Interviewer: The target is an ArsR family transcriptional regulator from the Terrabacteria group: MLVAMTSQIDQVESLEERLEQPEPSDMRADVVFAALSDPLRITIVQRLMSEGDDAFRSCTWVGIDRPKSTLTHHFRVLREAGIIEQRRYGTERRSRVRVDDLAARFPGLLDMVLAAPLD

The starting binder is a nanobody: EVKLVESGGGLVQPGGSLRLSCAASGFDFKYFVMGWYRQTPGKQRDLVADIKLSGNTRYGDSVKGRFTISRDNTKNTVYLQMNSLKPEDTAVYYCAAHLYLKPQVPYWGQGTQVTVSS

Predicted starting complex, target first:
């Protein structure tokens, strides 16, 4: 009983980790452009891409000096546009840019975001 | 451990063609700008071509129209098709990889010799 309950808790945490996002064919150009019209969201995308791997990264790892509630909002805007995917990992959310989906749906977009000067 | 392994170099007559390949491992290939550089003794490595994450390409002026870079992210491989080769194309050709935001810290292959002579 105890071991089974512990396994159910671990499985429930794993089962609750996916957050809702549009399918690639449902991503809208106007929503994507609006999501990227904010320099903070461009910075978030650049930092998520900075190590060049498939790793999911926490808000803390991204390291932007803003209130957590503000960052949560910006990550939600990016997720709902389809630019990032998020998963709940224990008590935190982790994010990754949807590189393959964006490359297929919006060719050249990520190159432009990565080149954007943010001074 | 990062590896870039070039192949396809060799001796060819002027006007001939060669295809270079560079097999990559040890990093997530799709995130990298991949490129070809060449070097003759006593000179710096010069850009021949590079290809961005999107597939957008850039070419050195002396090779534009004759060389074509391409990538296959499913095989973690970048290619250089070299047509209409000239003696001036003789060099060691190096595969390179860098993150878009970190162009100053590239990974390099060992190089492959291309010799164009009659």
């Amino acid at each position: 009983m105890l071991v089974a309950m512990t396994s159910q808790i671990d499985q429930v945490e794993s089962l609750e980790e996916r957050l809702e996002q549009p399918e690639p064919s449902d991503m809208r150009a106007d929503v994507v452009f609006a999501a990227l019209s904010d320099p903070l969201r461009i910075t978030i995308v650049q930092r998520l891409m900075s190590e060049g791997d498939d790793a999911f990264r926490s808000c803390t790892w991204v390291g932007i000096d803003r209130p957590k509630s503000t960052l949560t909002h910006h990550f939600r805007v990016l997720r709902e546009a389809g630019i990032i995917e998020q998963r709940r990992y224990g008590t935190e959310r982790r994010s990754r840019v949807r590189v393959d989906d964006l490359a297929a749906r919006f060719p050249g977009l990520l190159d432009m975001v990565l080149a954007a000067p943010l001074d | 451990e990062v590896k870039l392994v070039e192949s396809g170099g060799g001796l060819v007559q002027p006007g001939g063609s060669l295809r270079l390949s560079c097999a990559a491992s040890g990093f997530d290939f799709k995130y990298f700008v991949m490129g070809w550089y060449r070097q003759t003794p006593g000179k710096q490595r010069d850009l021949v071509a590079d290809i961005k994450l999107s597939g957008n390409t850039r070419y050195g002026d002396s090779v534009k129209g004759r060389f074509t870079i391409s990538r296959d992210n499913t095989k973690n491989t970048v290619y250089l098709q070299m047509n209409s080769l000239k003696p001036e194309d003789t060099a060691v050709y190096y595969c390179a990889a860098h993150l878009y935001l970190k162009p100053q810290v590239p990974y390099w292959g060992q190089g492959t010799q291309v010799t164009v002579s009659s």

Where do they meet?

Designer: The site includes a target loop, S50 to D54, and helical residues such as M49, V99, D100, D111, L114 and A115, so it mixes acidic and hydrophobic surfaces. All three of the nanobody's binding loops, CDR1 to CDR3, reach it. Numbering runs sequentially along each chain and follows no antibody scheme. Every structure and change in binding here is computed, not measured.

Interviewer: What does Y100E do in the binder's CDR3?

Designer: Y100 rests against target L114 and A115. The mutation is a predicted loss, with no reliable binding geometry. A charged glutamate probably suits that nonpolar patch poorly.

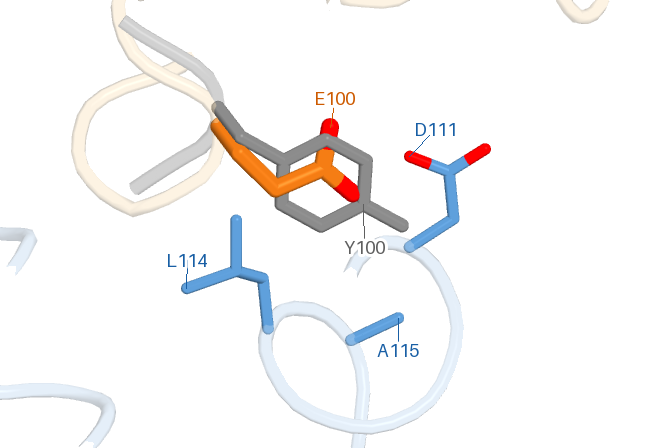
Y100E beside target D111, L114 and A115, with the old side chain gray, the new one orange and target residues blue. These views use one predicted model apiece and draw its polar contacts as dashes; the discussion ignores those that don't recur across predictions.

Interviewer: And Y100E together with D28T?

Designer: D28, in CDR1, touches target D53 and hydrogen-bonds to the backbone of D54, close to that residue's negative charge. The pair is expected to reduce affinity sharply. The binder's placement is uncertain, so contacts cannot explain the larger loss.

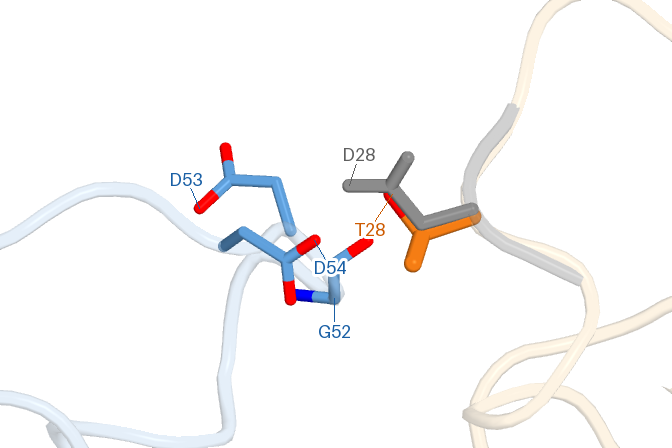
D28T near target G52, D53 and D54, overlaid on the parent's pose.

Interviewer: What about N56K with L99T?

Designer: N56, in CDR2, grazes target D111, while L99, in CDR3, lies against target E51 and G52. This is a much poorer predicted binder, with no dependable pose. Threonine may cover the loop less well, though either mutation could be responsible.

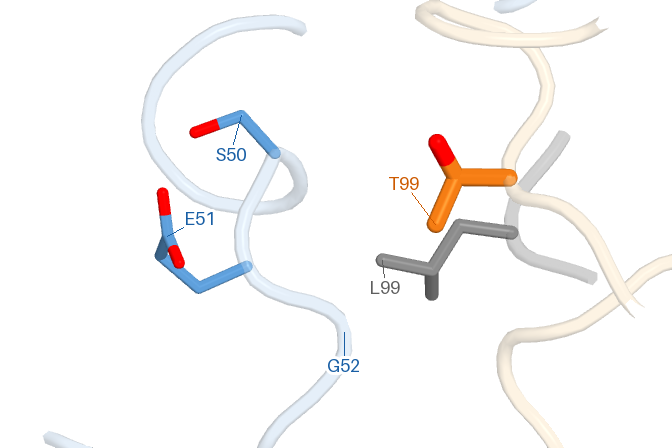
L99T beside target S50, E51 and G52.

Interviewer: How does L53K with L99Y fare?

Designer: L53, in CDR2, lightly touches target M49, D111 and L114, and L99 sits on the target loop. The modelled interface deteriorates badly and its geometry is unclear. Charge near hydrophobic residues, or a bulky ring against the loop, could be the cause.

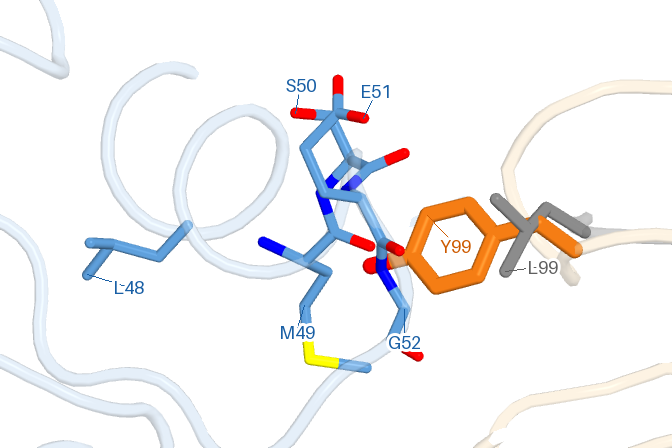
L99Y with target L48 through G52, superimposed on the parent's pose.

Interviewer: What happens with Y31T alone?

Designer: Y31, in CDR1, contacts target M49, G52, D53 and V99, and hydrogen-bonds to D54 and the D53 backbone. The mutation is predicted to destabilize the complex greatly. No clear pose emerges, but threonine is probably too short to span those partners.

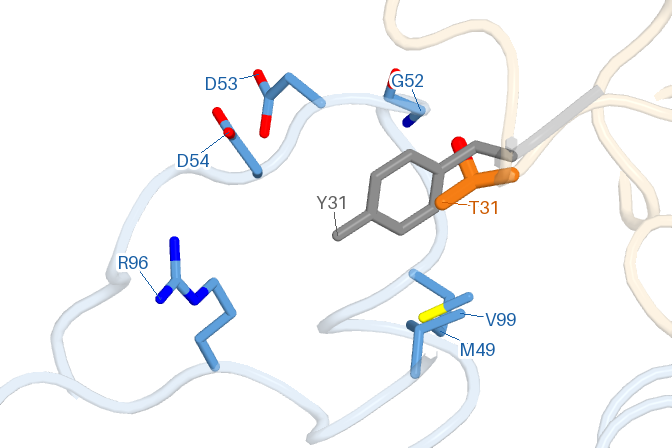
Y31T among target M49, G52, D53, D54 and V99.

Interviewer: And Y100L?

Designer: Leucine replaces the ring lying on target L114 and A115. The result is a predicted loss, without a trustworthy pose. Since leucine and glutamate both fall short, the position may need tyrosine's shape or hydroxyl beyond simple hydrophobicity.

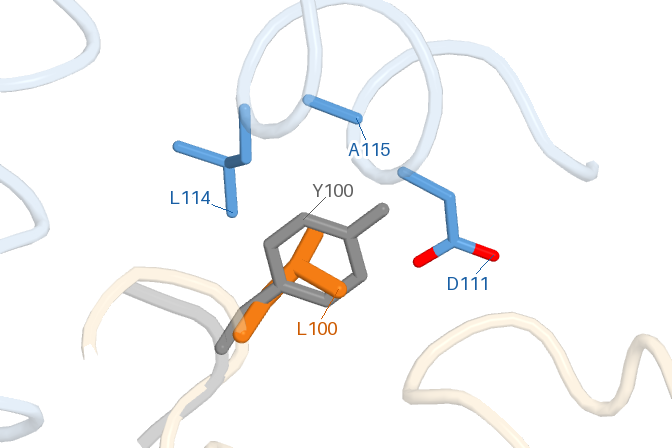
Y100L near target D111, L114 and A115.

Interviewer: Suppose L99H comes with K102Y?

Designer: Both CDR3 residues meet target E51: L99 packs there and on G52, while K102 forms a salt bridge. Affinity is expected to fall steeply, and the new contacts are unresolved. Tyrosine cannot keep the charge pair, which may account for part of it.

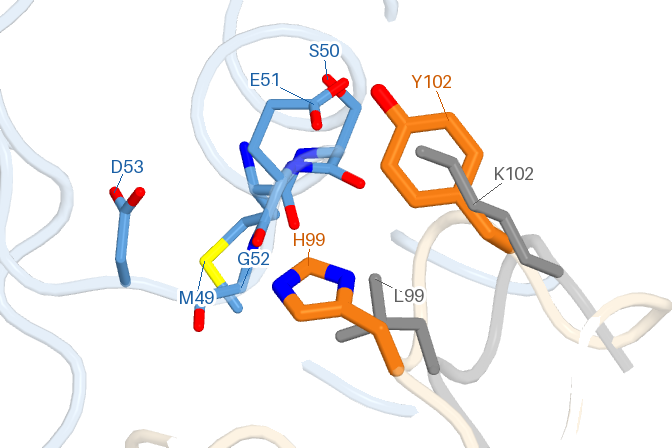
L99H and K102Y with target M49 through D53, laid onto the parent's pose.

Interviewer: What does D28T do by itself?

Designer: It removes the aspartate that contacts target D53 and D54. The modelled interface improves, and this design becomes the parent sequence. T28 only brushes target G52, D53 and D54, so the gain likely comes from relieving charge repulsion. Its earlier pairing with Y100E hid that benefit.

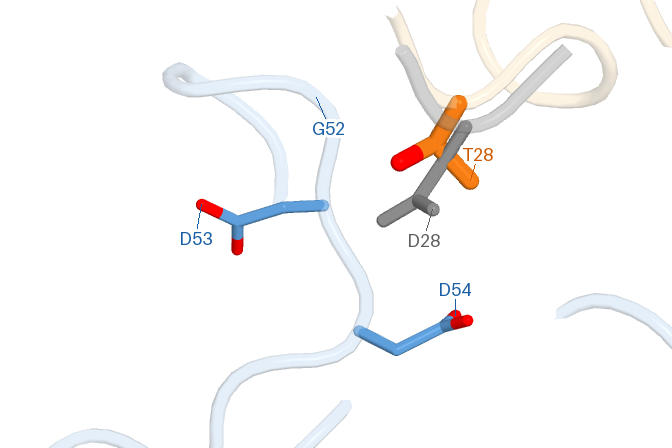
D28T beside target G52, D53 and D54.

Interviewer: On that parent, what about L53M with S54K?

Designer: L53 skims target M49, D111 and L114, and S54 hydrogen-bonds to target D111. The predicted loss is large, with no settled pose. Lysine might seem suited to an aspartate, but it may not fit here, and methionine's effect cannot be separated.

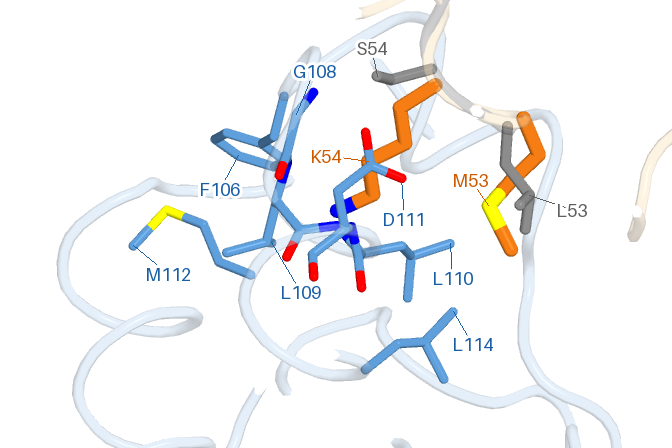
S54K and L53M near target G108, L110, D111 and L114, overlaid on the parent's pose.

Interviewer: And S54A with T57P?

Designer: S54 has that bond to target D111, while T57, also in CDR2, has no steady contact. The pair is expected to enhance affinity, and both join the parent sequence. Binder A54 and L53 now hydrogen-bond to D111 through their backbones, although Y31 loses some packing against target D54. P57 still has no steady partner. The loop may sit better against the aspartate, through either mutation or both.

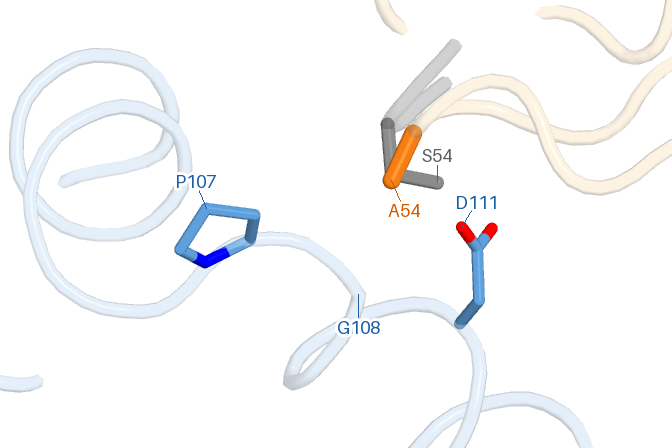
S54A beside target P107, G108 and D111.

Interviewer: What comes of T28V with K52E?

Designer: T28 lightly contacts the target loop, and K52, in CDR2, leans on target D111. Predicted binding is essentially unchanged, so the parent sequence stays. V28 keeps the light contacts, and E52 still packs against D111 despite their like charges. Positive charge at 52 seems dispensable, unless the mutations offset each other.

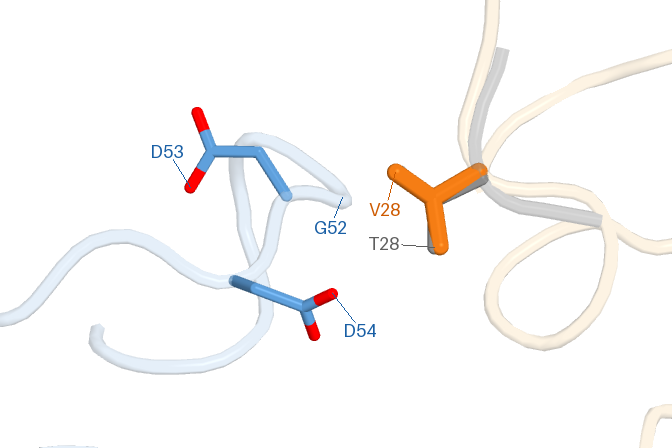
T28V near target G52, D53 and D54.

Interviewer: How about Y31T with K52N?

Designer: Y31 spans target M49, V99 and the acidic loop, and K52 meets target D111. This is a far poorer predicted binder that cannot be placed reliably. Y31T alone does similar damage in the starting design, so it may be enough here.

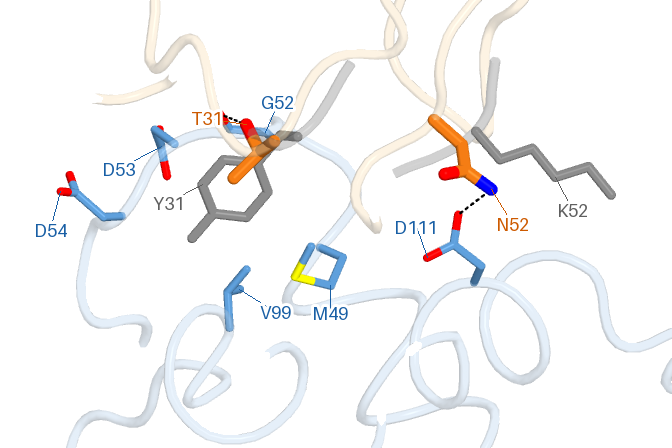
Y31T and K52N with target M49, D53, D54, V99 and D111.

Interviewer: And K52H with L53E?

Designer: Both old residues engage target D111, K52 by packing and L53 through its backbone. The pair is predicted to destabilize the complex severely, leaving its arrangement in doubt. Glutamate at 53 may be unwelcome beside an aspartate and hydrophobic residues, though histidine could contribute.

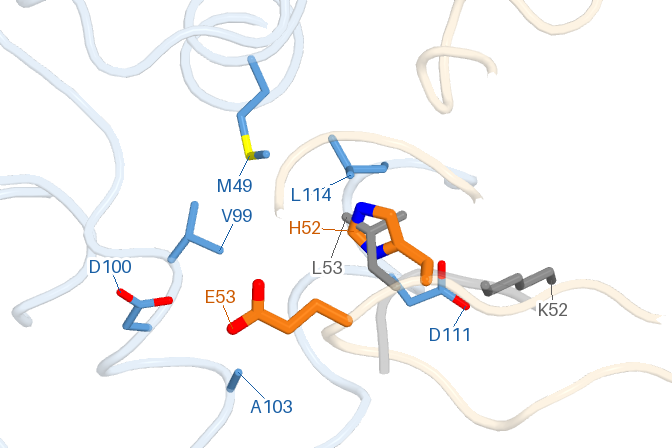
L53E and K52H near target M49, D100, D111 and L114.

Interviewer: What does Y31F with L99G give?

Designer: Y31 hydrogen-bonds to the target loop, and L99 covers that loop's E51 and G52. There is a large predicted loss and no convincing pose. Phenylalanine lacks the hydroxyl and glycine has no side chain to pack, so either could loosen the hold on the loop.

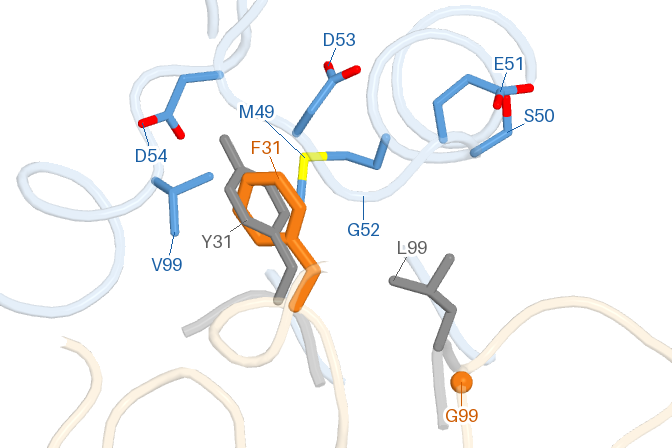
Y31F and L99G beside target M49 through D54 and V99.

Interviewer: What about F32P?

Designer: F32, in CDR1, only just reaches target G52. The modelled interface deteriorates greatly, with no well-defined placement. So slight a contact does not explain that; proline may distort CDR1, or the ring may support the binder's own structure.

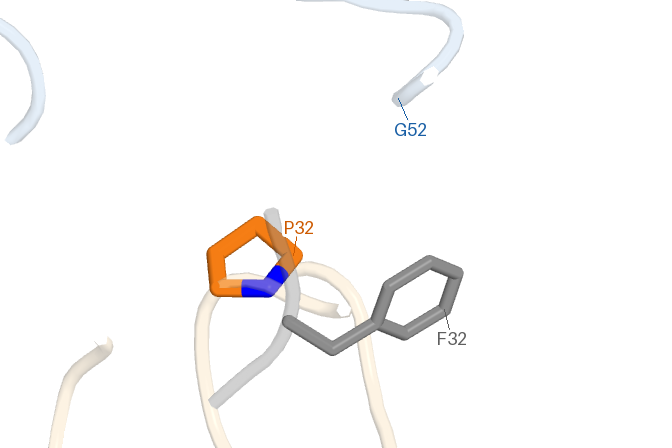
F32P near target G52, superimposed on the parent's pose.

Interviewer: And Y31R with H98F?

Designer: Y31 lies against target M49, G52, D53 and V99 and bonds to the loop, while H98, in CDR3, has no steady target contact. This is a large predicted gain, and both mutations enter the parent sequence. R31 still packs against target M49 and D53, forms a salt bridge with D54, and hydrogen-bonds to the backbones of L48, E51 and D53. Binder T28 gains hydrogen bonds to target G52 and packing on D53, while binder K30 gives up its salt bridge to D54. Arginine's reach, charge and hydrogen-bond donors plausibly suit this acidic loop, but F98 may help indirectly.

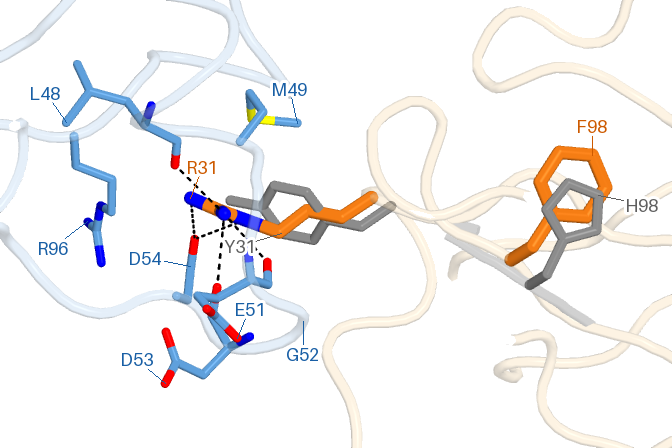
Y31R and H98F with target L48, M49, E51, D53 and D54.

Interviewer: How does Y100E behave in this background?

Designer: Here Y100 hydrogen-bonds to target D111 and packs against D111, L114 and A115. The mutation is expected to reduce affinity greatly. E100 retains only the L114 contact, although binder K30 regains its bridge to target D54. Lost ring packing and an acid near D111 are the likely costs.

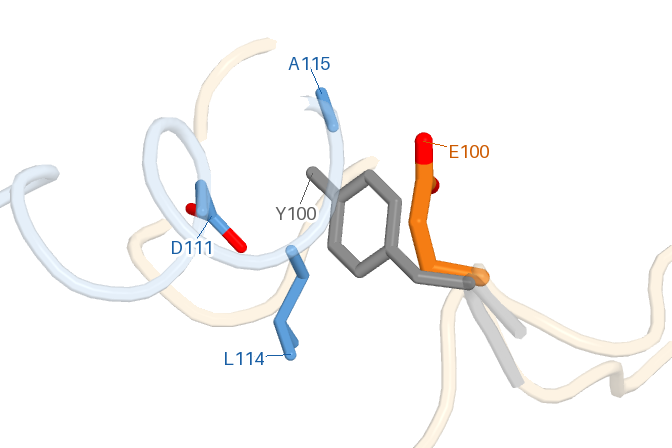
Y100E beside target D111, L114 and A115.

Interviewer: What about K30G with R31Y?

Designer: K30, in CDR1, rests on target V99 and forms a salt bridge with D100, and R31 holds its network along the target loop. The design is a much poorer predicted binder. G30 hardly reaches V99, and Y31 packs against target M49, G52 and V99 without arginine's polar bonds. Binder T28 and K102 also lose hydrogen bonds to the target backbone, and L53 loses packing on target L110. Removing two positive charges from an acidic site probably matters, though their shares are unknown.

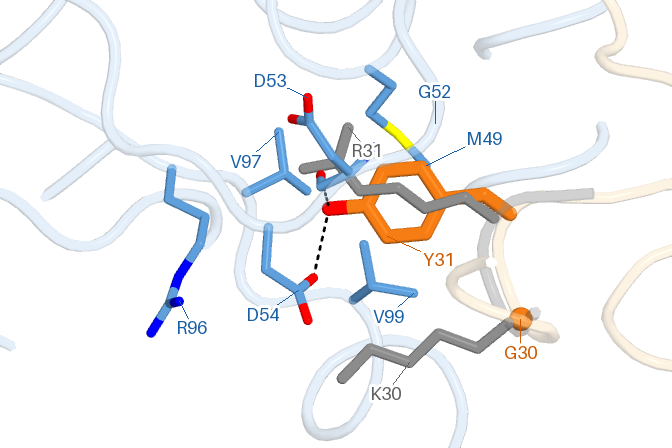
R31Y and K30G near target M49, G52, D53, D54 and V99.

Interviewer: Which design ranks highest overall?

Designer: The one carrying D28T, Y31R, S54A, T57P and H98F, a far better predicted binder than the start: EVKLVESGGGLVQPGGSLRLSCAASGFTFKRFVMGWYRQTPGKQRDLVADIKLAGNPRYGDSVKGRFTISRDNTKNTVYLQMNSLKPEDTAVYYCAAFLYLKPQVPYWGQGTQVTVSS

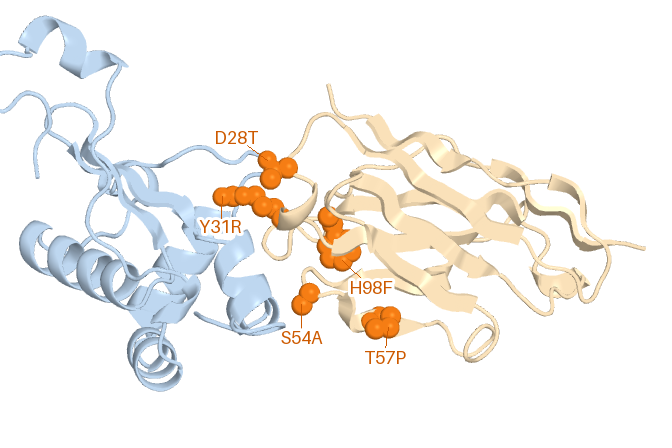
The whole final complex, with the target pale blue, the binder pale orange and side chains that differ from the start as orange spheres.

Interviewer: So what does this target want from a binder?

Designer: The predictions favor well-placed positive charges and hydrogen-bond donors: binder R31 against target D54 and the nearby backbone, K30 against target D100, and K102 against target E51. Binder position 28 does better with neutral threonine than with aspartate.

They also favor shaped packing, with binder Y100 over target D111, L114 and A115, L99 on target E51 and G52, and L101 on target Q46 and S50. In CDR2, leucine at 53 and a small residue at 54 offer their backbones to target D111 while packing on L110 and P107. Binder P57 and F98 accompany gains, but their own roles are unresolved.

The predictions argue against glutamate or leucine at binder position 100, threonine at 31 and proline at 32. Designs that replace L99 or put a charge at 53 or 54 also fare badly, although each carries a second mutation. Even at this acidic site, positive charge appears useful only where the side chain fits.